# Editing a nanobody against an Acinetobacter DUF3168 protein

A glutamate stands out at this site, lying where a strand gives way to a loop and sharing the surface with tyrosines, a tryptophan and a leucine. It belongs to the target, a DUF3168 domain-containing protein from Acinetobacter, and the binder is a 116-residue nanobody. Every structure and binding outcome here comes from prediction, and none has been measured.

Target: MTAPIYELLDASEDVKSFLESGGVLRAYEFGLASDSPKKPYLVWQDISGTPQNNLDCPALVDHISIQFDVYAETPDDLLQIKNAVRRALEKDNSCTITGLRGNSRESDTKLYRTGFDTNWFVDR

Starting nanobody: QLQLVESGGGLVQAGGSMRLSCAASGSVETRSAGWHRQAPGKQRELVAAIFPYGTQYDDSVKGRFTISRDNTKNTVYLQMNSLKVEDTAVYYCARTDISSRDKIYWGQGTQVTVSS

The two are predicted to dock like this:
């Protein structure tokens, strides 16, 4: 009952060019990242699930929302990584980009942060 | 609320095998789980994670360690083969809860010591 986030990212050479080093892809589900991940890195979080019921269809689908956040040491890296991640996710036809967030800077870590929201429909 | 009980750690010779277990007490549906480790003087790092649609491994353990789960026992496992001295650490189970999307639960940790 969720989207294949890690699989899609791990299959993308563009994403790996920014986020993989030493055989480690720096993409984490919320809460599972290492304490101080090497930069840059990506975090995703499943933030909601909404069942979809259609009068003309006996099959049910779920509508889930997933937030993505990119952390990097420069704004240029943020943009490049954001675009690579979006392209990788959009290879799945169930993915729709629903919101884009502007860049910000974390006060404690001084990392630049950006992100976007997605919606997915998945079979029940 | 959710309590995690890790077991299976101990002393093992290099080249040996060990299986860690992480049982969740109570009735809970978890979305994802992970094993982390912390060696002396180092920060906690992700070793392996299991998602509904796949698994993730640190490169240093890929091919040697396998994360798996048994939903009927609400338990997550880490099978560790071909152990090396550098695998010595305290291993922690982490789990996410469907109902508490911004919460992660940690076990108390289990020591794994690999002797040469």
């Amino acid at each position: 009952m969720t989207a294949p986030i890690y699989e899609l990212l791990d299959a993308s050479e563009d994403v790996k060019s920014f986020l993989e080093s030493g055989g480690v892809l720096r993409a984490y589900e919320f809460g599972l990242a290492s304490d101080s991940p090497k930069k840059p890195y990506l975090v995703w979080q499943d933030i909601s699930g909404t069942p979809q019921n259609n009068l003309d269809c006996p099959a049910l689908v779920d509508h889930i929302s997933i937030q993505f956040d990119v952390y990097a040491e420069t704004p240029d890296d943020l943009l490049q990584i954001k675009n690579a991640v979006r392209r990788a996710l959009e290879k799945d036809n169930s993915c729709t980009i629903t919101g884009l967030r502007g860049n910000s800077r974390e006060s404690d870590t001084k990392l630049y942060r950006t992100g976007f929201d997605t919606n997915w429909f998945v079979d029940r | 609320q959710l309590q995690l009980v890790e077991s299976g750690g101990g002393l093992v010779q290099a080249g040996g095998s060990m299986r860690l277990s992480c049982a969740a007490s109570g009735s809970v549906e978890t979305r994802s789980a992970g094993w982390h480790r912390q060696a002396p003087g180092k920060q906690r790092e992700l070793v392996a994670a299991i998602f509904p649609y796949g698994t993730q491994y640190d490169d240093s353990v890929k091919g040697r360690f396998t994360i798996s789960r048994d939903n009927t026992k609400n338990t997550v496992y880490l099978q560790m083969n071909s152990l090396k001295v550098e695998d010595t650490a305290v291993y922690y189970c982490a789990r996410t809860d469907i109902s508490s999307r911004d919460k992660i639960y940690w076990g108390q940790g289990t020591q794994v010591t690999v002797s040469s």

Numbering runs sequentially along each chain rather than following an antibody scheme. In the starting model, that glutamate, target Glu29, forms a salt bridge with Arg31 and a hydrogen bond with Ser32, both in the binder's CDR1. CDR2 covers the target's N-terminal region, while framework residues His36, Arg44 and Leu46 meet the target loop from Leu32 to Asp35.

Each variant is made from the best design so far, the parent sequence, and compared with it. Edited residues are always the binder's.

## Asp58→Ala

Asp58 in CDR2 only grazes target Val24. If the binder takes on alanine here, its engagement will likely be severely impaired. The model no longer settles on a binding pose. So slight a contact cannot explain this, and the aspartate may instead support the nanobody's own structure.

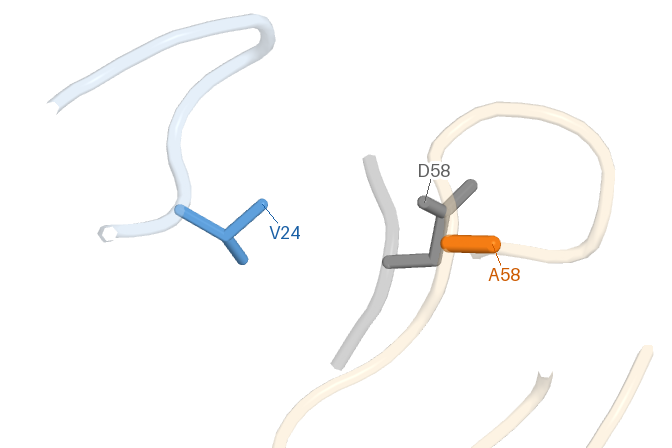
Asp58→Ala beside target Val24, with the old side chain gray, the new one orange and the target blue. These views use one predicted model apiece and draw its polar contacts as dashes; the discussion ignores those that don't recur across predictions.

## Ser32→Gly and Lys103→Thr

Ser32 hydrogen-bonds to target Glu29, whereas Lys103 in CDR3 has no lasting partner on the target. Computed against the parent sequence, the pair is strongly negative for binding. No reliable complex emerges. Losing the serine hydroxyl is a plausible cause, but the edits are not separated.

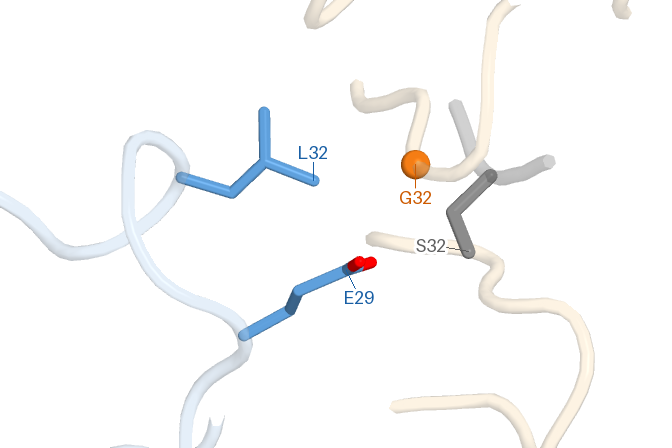
Ser32→Gly with target Glu29 and Leu32.

## Ser32→Phe and Tyr53→Phe

Here the serine that binds target Glu29 changes along with Tyr53 in CDR2, which lies against target Thr2, Ala3 and Pro4 and hydrogen-bonds to the Thr2 backbone. For this variant, predicted affinity falls steeply, and the binder's placement becomes uncertain. Both edits remove a hydroxyl, and one adds considerable bulk, so either could be responsible.

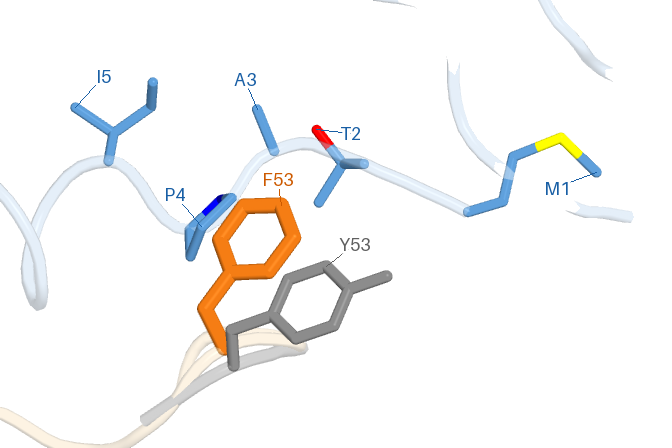
Tyr53→Phe, overlaid on the parent's pose, with target Met1 through Ile5.

## Phe51→Tyr and Gln56→Phe

In CDR2, Phe51 sits against target Tyr6, Glu29 and Trp44, and Gln56 contacts target Tyr6 while hydrogen-bonding to the Ala27 backbone. Under these edits, the interface is expected to become far weaker. There is no dependable pose to inspect. Phenylalanine cannot replace the glutamine's hydrogen bond, though this variant alone cannot assign blame.

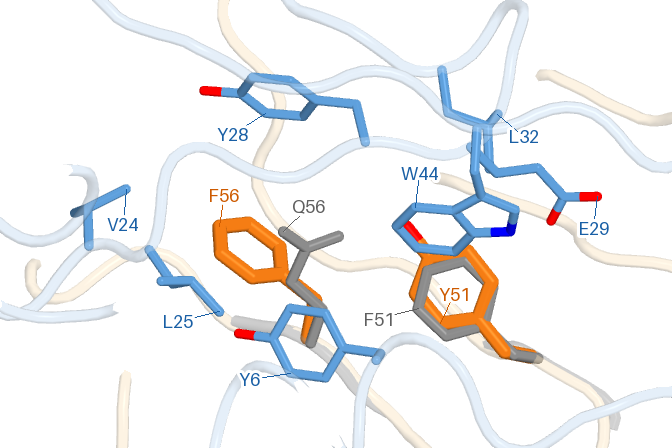
Phe51→Tyr and Gln56→Phe, overlaid on the parent's pose, near target Tyr6, Tyr28, Glu29 and Trp44.

## Asp58→Ile

A branched hydrocarbon replaces the aspartate that brushes target Val24. The computed verdict is strongly destabilizing for binding, with no well-defined complex. Since alanine and isoleucine fare alike, the position probably needs something particular to aspartate, such as its charge or hydrogen bonding.

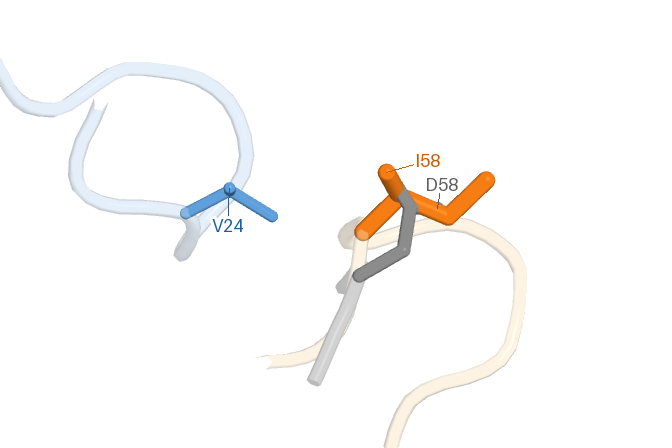
Asp58→Ile beside target Val24.

## Ser32→Asn, Asp58→Ile and Arg101→Trp

Ser32 binds target Glu29, Asp58 skims target Val24, and Arg101 in CDR3 hydrogen-bonds through its backbone to target Gln45. With all three replaced, engagement is predicted to be badly impaired, and the binder finds no clear seat. Asp58→Ile does this much alone, so little can be learned about the other edits.

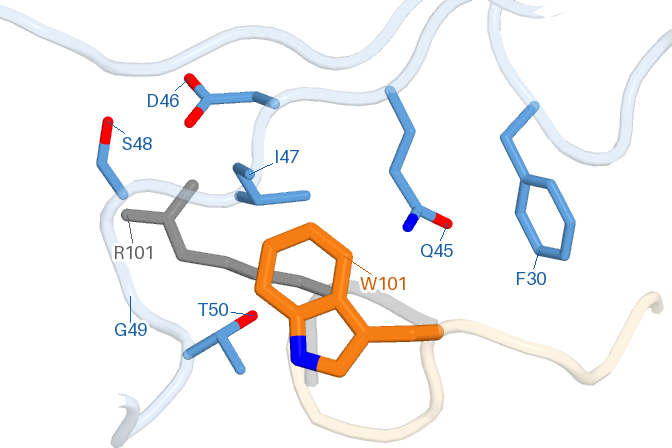
Arg101→Trp with target Phe30 and Gln45 through Thr50.

## Ser32→Asn and Tyr53→Ser

Both old side chains make hydrogen bonds, Ser32 to target Glu29 and Tyr53 to the backbone of target Thr2. Against the parent sequence, the computed outcome is heavily negative, and the docking is unresolved. Asparagine may not reproduce the serine's geometry, but removing the tyrosine ring could also contribute.

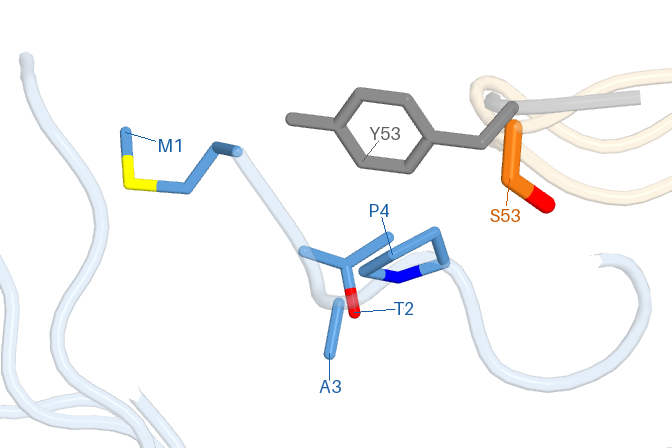
Tyr53→Ser, overlaid on the parent's pose, with target Met1 through Pro4.

## Asp58→Asn and Ala94→Tyr

Asp58 makes only glancing contact with target Val24, as does Ala94, at the base of CDR3, with target Leu32. Modelled affinity for this variant drops sharply, leaving no trustworthy pose. The lost charge may matter, or the tyrosine may crowd the target loop.

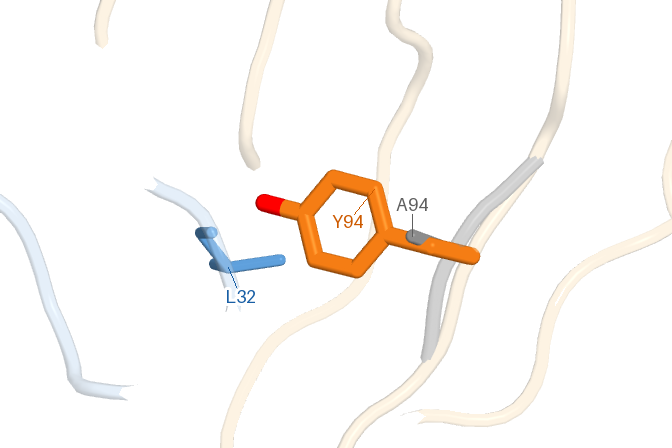
Ala94→Tyr, overlaid on the parent's pose, beside target Leu32.

## Ile104→Leu

Ile104 in CDR3 rests on target Gly31, and leucine merely moves its branch point. Under this edit, the predicted interface becomes much weaker, and no convincing arrangement remains. The contacts do not explain so large an effect, although side-chain shape seems to matter in these surroundings.

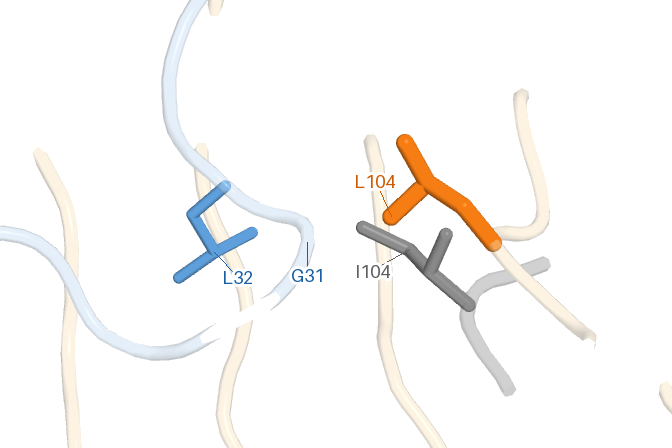
Ile104→Leu with target Gly31 and Leu32.

## Phe51→Tyr

This edit adds a hydroxyl to the ring lying against target Tyr6, Glu29 and Trp44. The predicted verdict is stabilizing for binding, and Tyr51 enters the parent sequence.

The tyrosine keeps those neighbours and also reaches target Leu32, while binder Gln56 picks up target Tyr28. The slightly longer side chain probably fills this partly aromatic, partly polar patch better. That also points to Gln56→Phe as the trouble in the earlier pair.

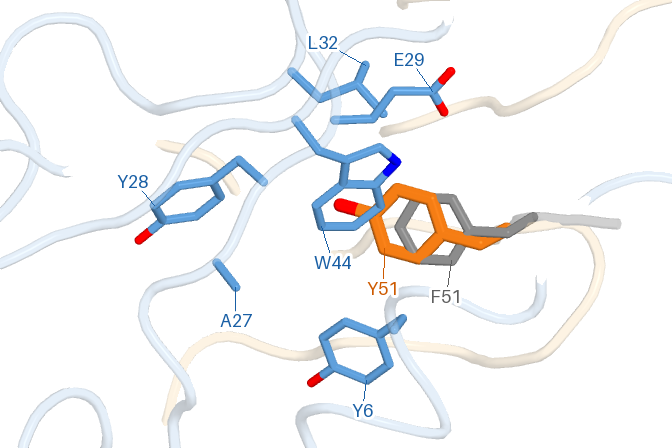
Phe51→Tyr among target Tyr6, Tyr28, Glu29, Leu32 and Trp44.

## Gln56→Leu and Ile104→His

Gln56 now lies against target Tyr6 and Tyr28 and hydrogen-bonds to the backbone of Leu25 and Ala27. Ile104 touches target Gly31 and Leu32. If the binder takes on both edits, engagement is expected to suffer greatly. The model cannot place it with confidence. Leucine, like phenylalanine before it, lacks the glutamine's amide, though a polar ring at position 104 may also be costly.

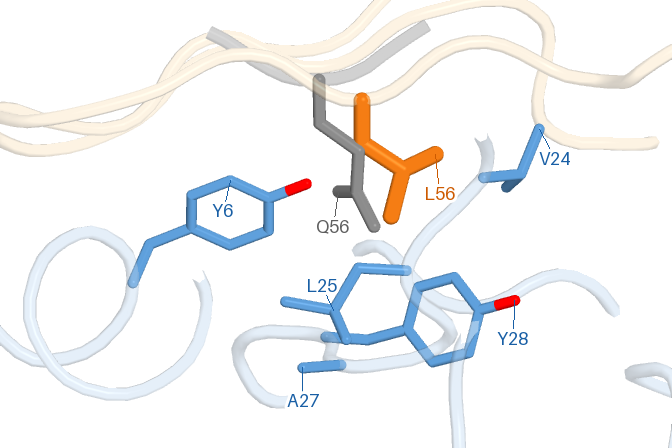
Gln56→Leu with target Tyr6, Leu25, Ala27 and Tyr28.

## Pro52→Ser

Pro52 in CDR2 leans on target Thr2. Computed against the parent sequence, serine is about flat for binding and is not carried forward. It scarcely reaches Thr2, and binder Tyr53 loses its hydrogen bond to that residue's backbone. These N-terminal contacts therefore seem dispensable in this parent.

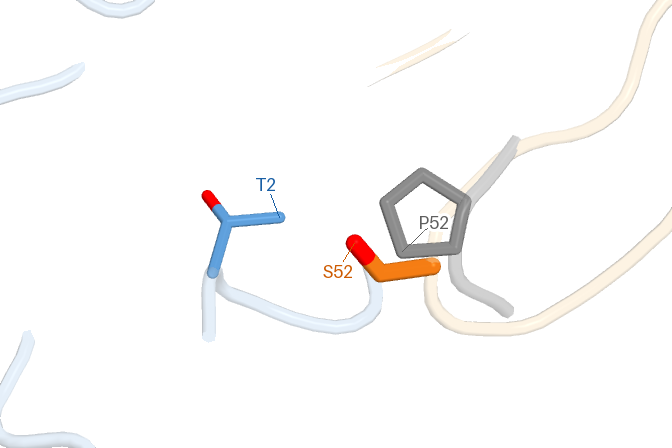
Pro52→Ser beside target Thr2.

## Arg101→His

In the current parent, Arg101 lies along target Ile47 and Ser48. For the histidine variant, predicted affinity stays roughly level, so arginine remains. His101 keeps those contacts, adds packing against target Asp46 and a hydrogen bond to its backbone, and bonds through its own backbone to target Gln45. Perhaps the new bonds only repay the cost of displacing water.

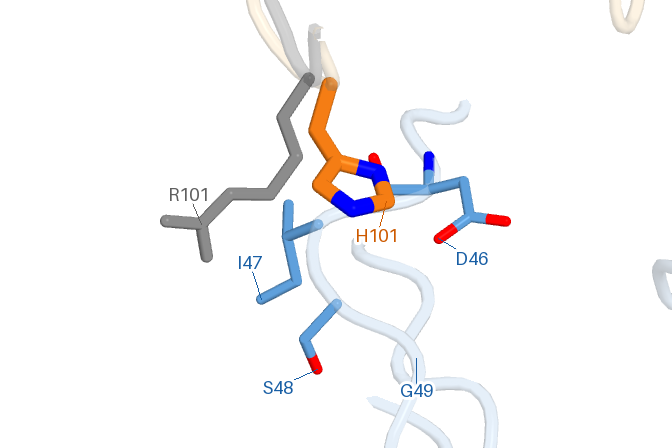
Arg101→His with target Asp46 through Gly49.

## Tyr53→Ser, Gly54→Ala and Thr96→His

Tyr53 covers target Met1 through Pro4 and bonds to the Thr2 backbone, while its CDR2 neighbour Gly54 has no steady contact. Thr96 in CDR3 just reaches target Glu29 and Phe30. Under these edits, the modelled interface becomes stronger, and all three join the parent sequence.

Ser53 now hydrogen-bonds to target Glu7 through both side chain and backbone, and Ala54 fits against target Tyr6 and Glu7. His96 meets target Glu29, Phe30 and Leu32 and bonds to the Phe30 backbone. Elsewhere, binder Leu46 gains target Leu32 and binder Ile98 gains target Met1, while binder Tyr51, Pro52 and Asp59 let go of target Glu29, Thr2 and Gly22, respectively.

CDR2 appears to trade the target's N-terminus for its helix, where a small hydrogen-bond donor suits the glutamate, as CDR3 reaches further toward the target loop. No single edit can take the credit. Ser53 also appears in the much poorer variant with Asn32, so the surrounding sequence matters.

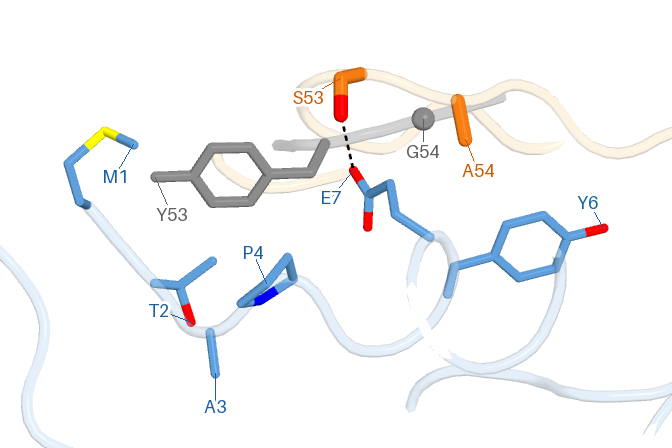
Tyr53→Ser and Gly54→Ala with target Met1 through Pro4, Tyr6 and Glu7.

## Arg31→Gly, Ala33→Thr and Ile98→Leu

Arg31 forms the salt bridge with target Glu29 and touches Thr2. Ala33 in CDR1 grazes target Leu32, and Ile98 in CDR3 contacts target Met1. With these edits, engagement is predicted to be impaired. None of the new residues holds a steady contact, and packing is lost between binder Tyr51 and target Leu32 and between binder Ser53 and target Glu7. The missing salt bridge is a likely contributor, though it is not isolated.

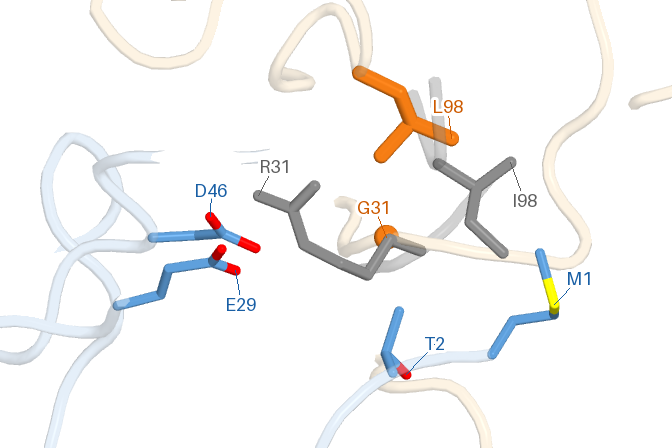
Arg31→Gly and Ile98→Leu with target Met1, Thr2, Glu29 and Asp46.

## His96→Tyr and Ile104→Leu

His96 contacts target Glu29, Phe30 and Leu32 and bonds to the Phe30 backbone, while Ile104 sits on target Gly31. Computed against the parent sequence, the pair is positive for binding, and both edits are kept.

Tyr96 retains the Glu29 contact and the Phe30 hydrogen bond, and Leu104 stays on Gly31. Binder Arg101 gains target Ile64, while binder Tyr51 loses target Leu32. Leucine alone is strongly unfavorable in the starting design, so its effect seems to depend on its neighbours. The pair may reseat CDR3, or the tyrosine may outweigh a cost from the leucine.

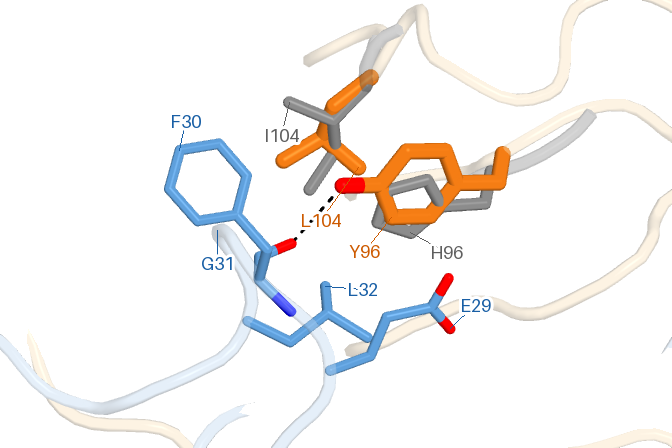
His96→Tyr and Ile104→Leu with target Glu29 through Leu32.

## Leu104→Phe

An aromatic ring replaces the leucine resting on target Gly31. For this variant, predicted affinity falls. Phe104 itself touches more of the target, spanning Glu29, Gly31 and Leu32, and binder Tyr51 regains Leu32. However, binder Arg31 loses its salt bridge, binder Tyr96 loses its hold on target Glu29 and Phe30, and binder Asp102 comes close to the like-charged target Asp46. The ring apparently makes room for itself by displacing more valuable interactions.

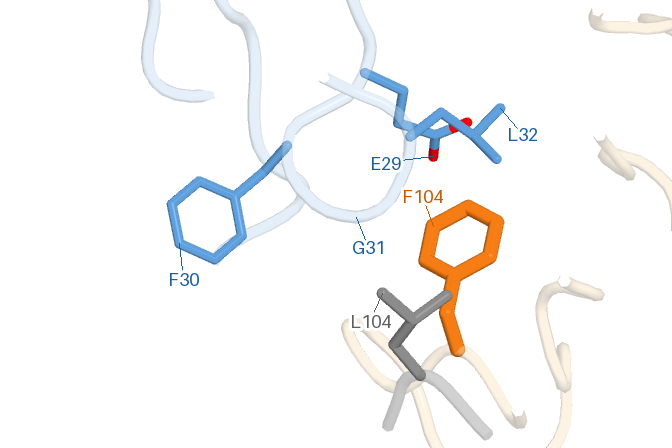
Leu104→Phe with target Glu29 through Leu32.

## Gly34→Asp, Thr55→Glu and Ile98→Arg

These residues, one from each CDR, lightly touch target Leu32, Tyr6 and Met1, respectively. Under the three charged replacements, the interface is expected to become far weaker. The model offers no settled pose. Placing charges beside largely nonpolar groups could be costly, but the individual effects are unknown.

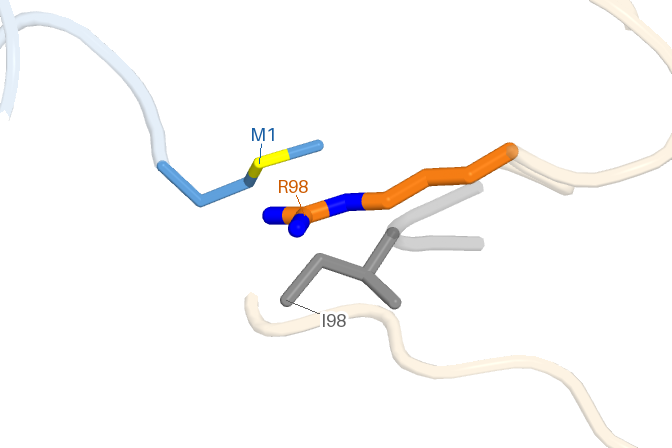
Ile98→Arg, overlaid on the parent's pose, beside target Met1.

## Leu104→Thr

A smaller, polar side chain replaces the leucine on target Gly31. The computed verdict is strongly destabilizing for binding. Thr104 hydrogen-bonds to the Gly31 backbone, binder Tyr96 also meets Gly31, and binder Arg31 gains a salt bridge with target Asp46. Yet framework Arg44 loses its backbone hydrogen bonds to target Asp35, and framework Leu46 leaves target Leu32. The local gains seem to come at the expense of the framework's grip on the loop.

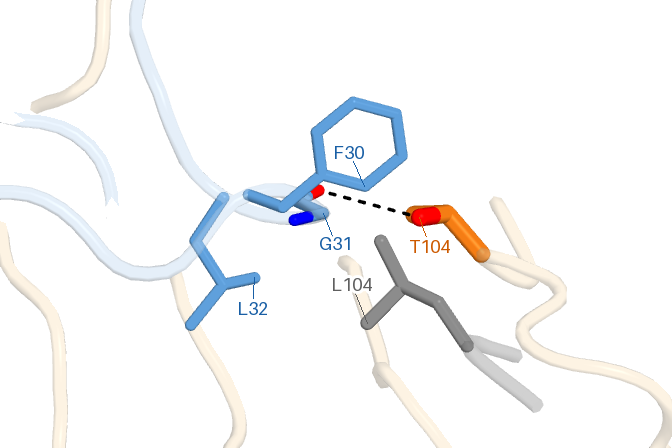
Leu104→Thr with target Phe30, Gly31 and Leu32.

## The resulting design and what the target wants

The best design carries Phe51→Tyr, Tyr53→Ser, Gly54→Ala, Thr96→Tyr (by way of histidine) and Ile104→Leu. It is predicted to bind far better than the start, and its interface is modelled with confidence.

Final nanobody: QLQLVESGGGLVQAGGSMRLSCAASGSVETRSAGWHRQAPGKQRELVAAIYPSATQYDDSVKGRFTISRDNTKNTVYLQMNSLKVEDTAVYYCARYDISSRDKLYWGQGTQVTVSS

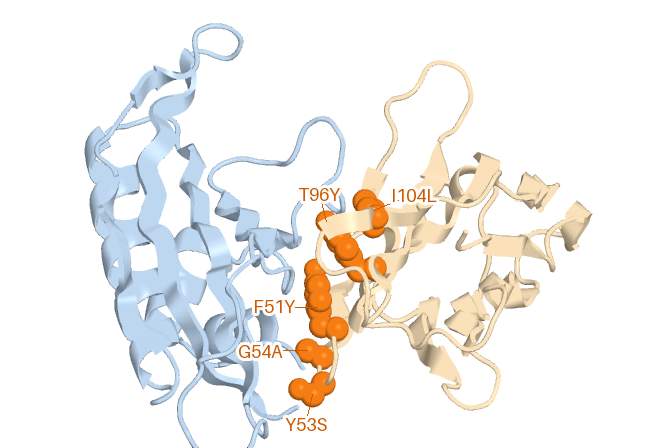
The final complex, with the target pale blue, the binder pale orange and side chains that differ from the start as orange spheres.

The predictions favor a binder that surrounds target Glu29 with a positive charge at position 31, a small hydroxyl at 32 and an aromatic ring at 96 that can also hydrogen-bond to the target's Phe30 backbone. In CDR2, they favor tyrosine at 51 against target Tyr6 and Trp44, serine and alanine together at 53 and 54 by target Glu7, and an amide at 56 for the backbone of target Leu25 and Ala27.

The framework belongs to the interface too, with His36, Gln43, Arg44 and Leu46 holding the target loop from Leu32 to Ser36. Binder position 104 does best with a medium aliphatic side chain over target Gly31, which means leucine when paired with Tyr96. Binder Arg101 ends in a salt bridge with target Asp62, although that position, like 52, tolerates a substitution in an earlier parent.

The predictions argue against replacing binder Asp58, against combinations that strip the polar groups from positions 31, 32 or 56, and against adding several charges beside nonpolar target residues. They also disfavor new contacts that come at the cost of the bonds to target Glu29 or the framework's hold on the loop.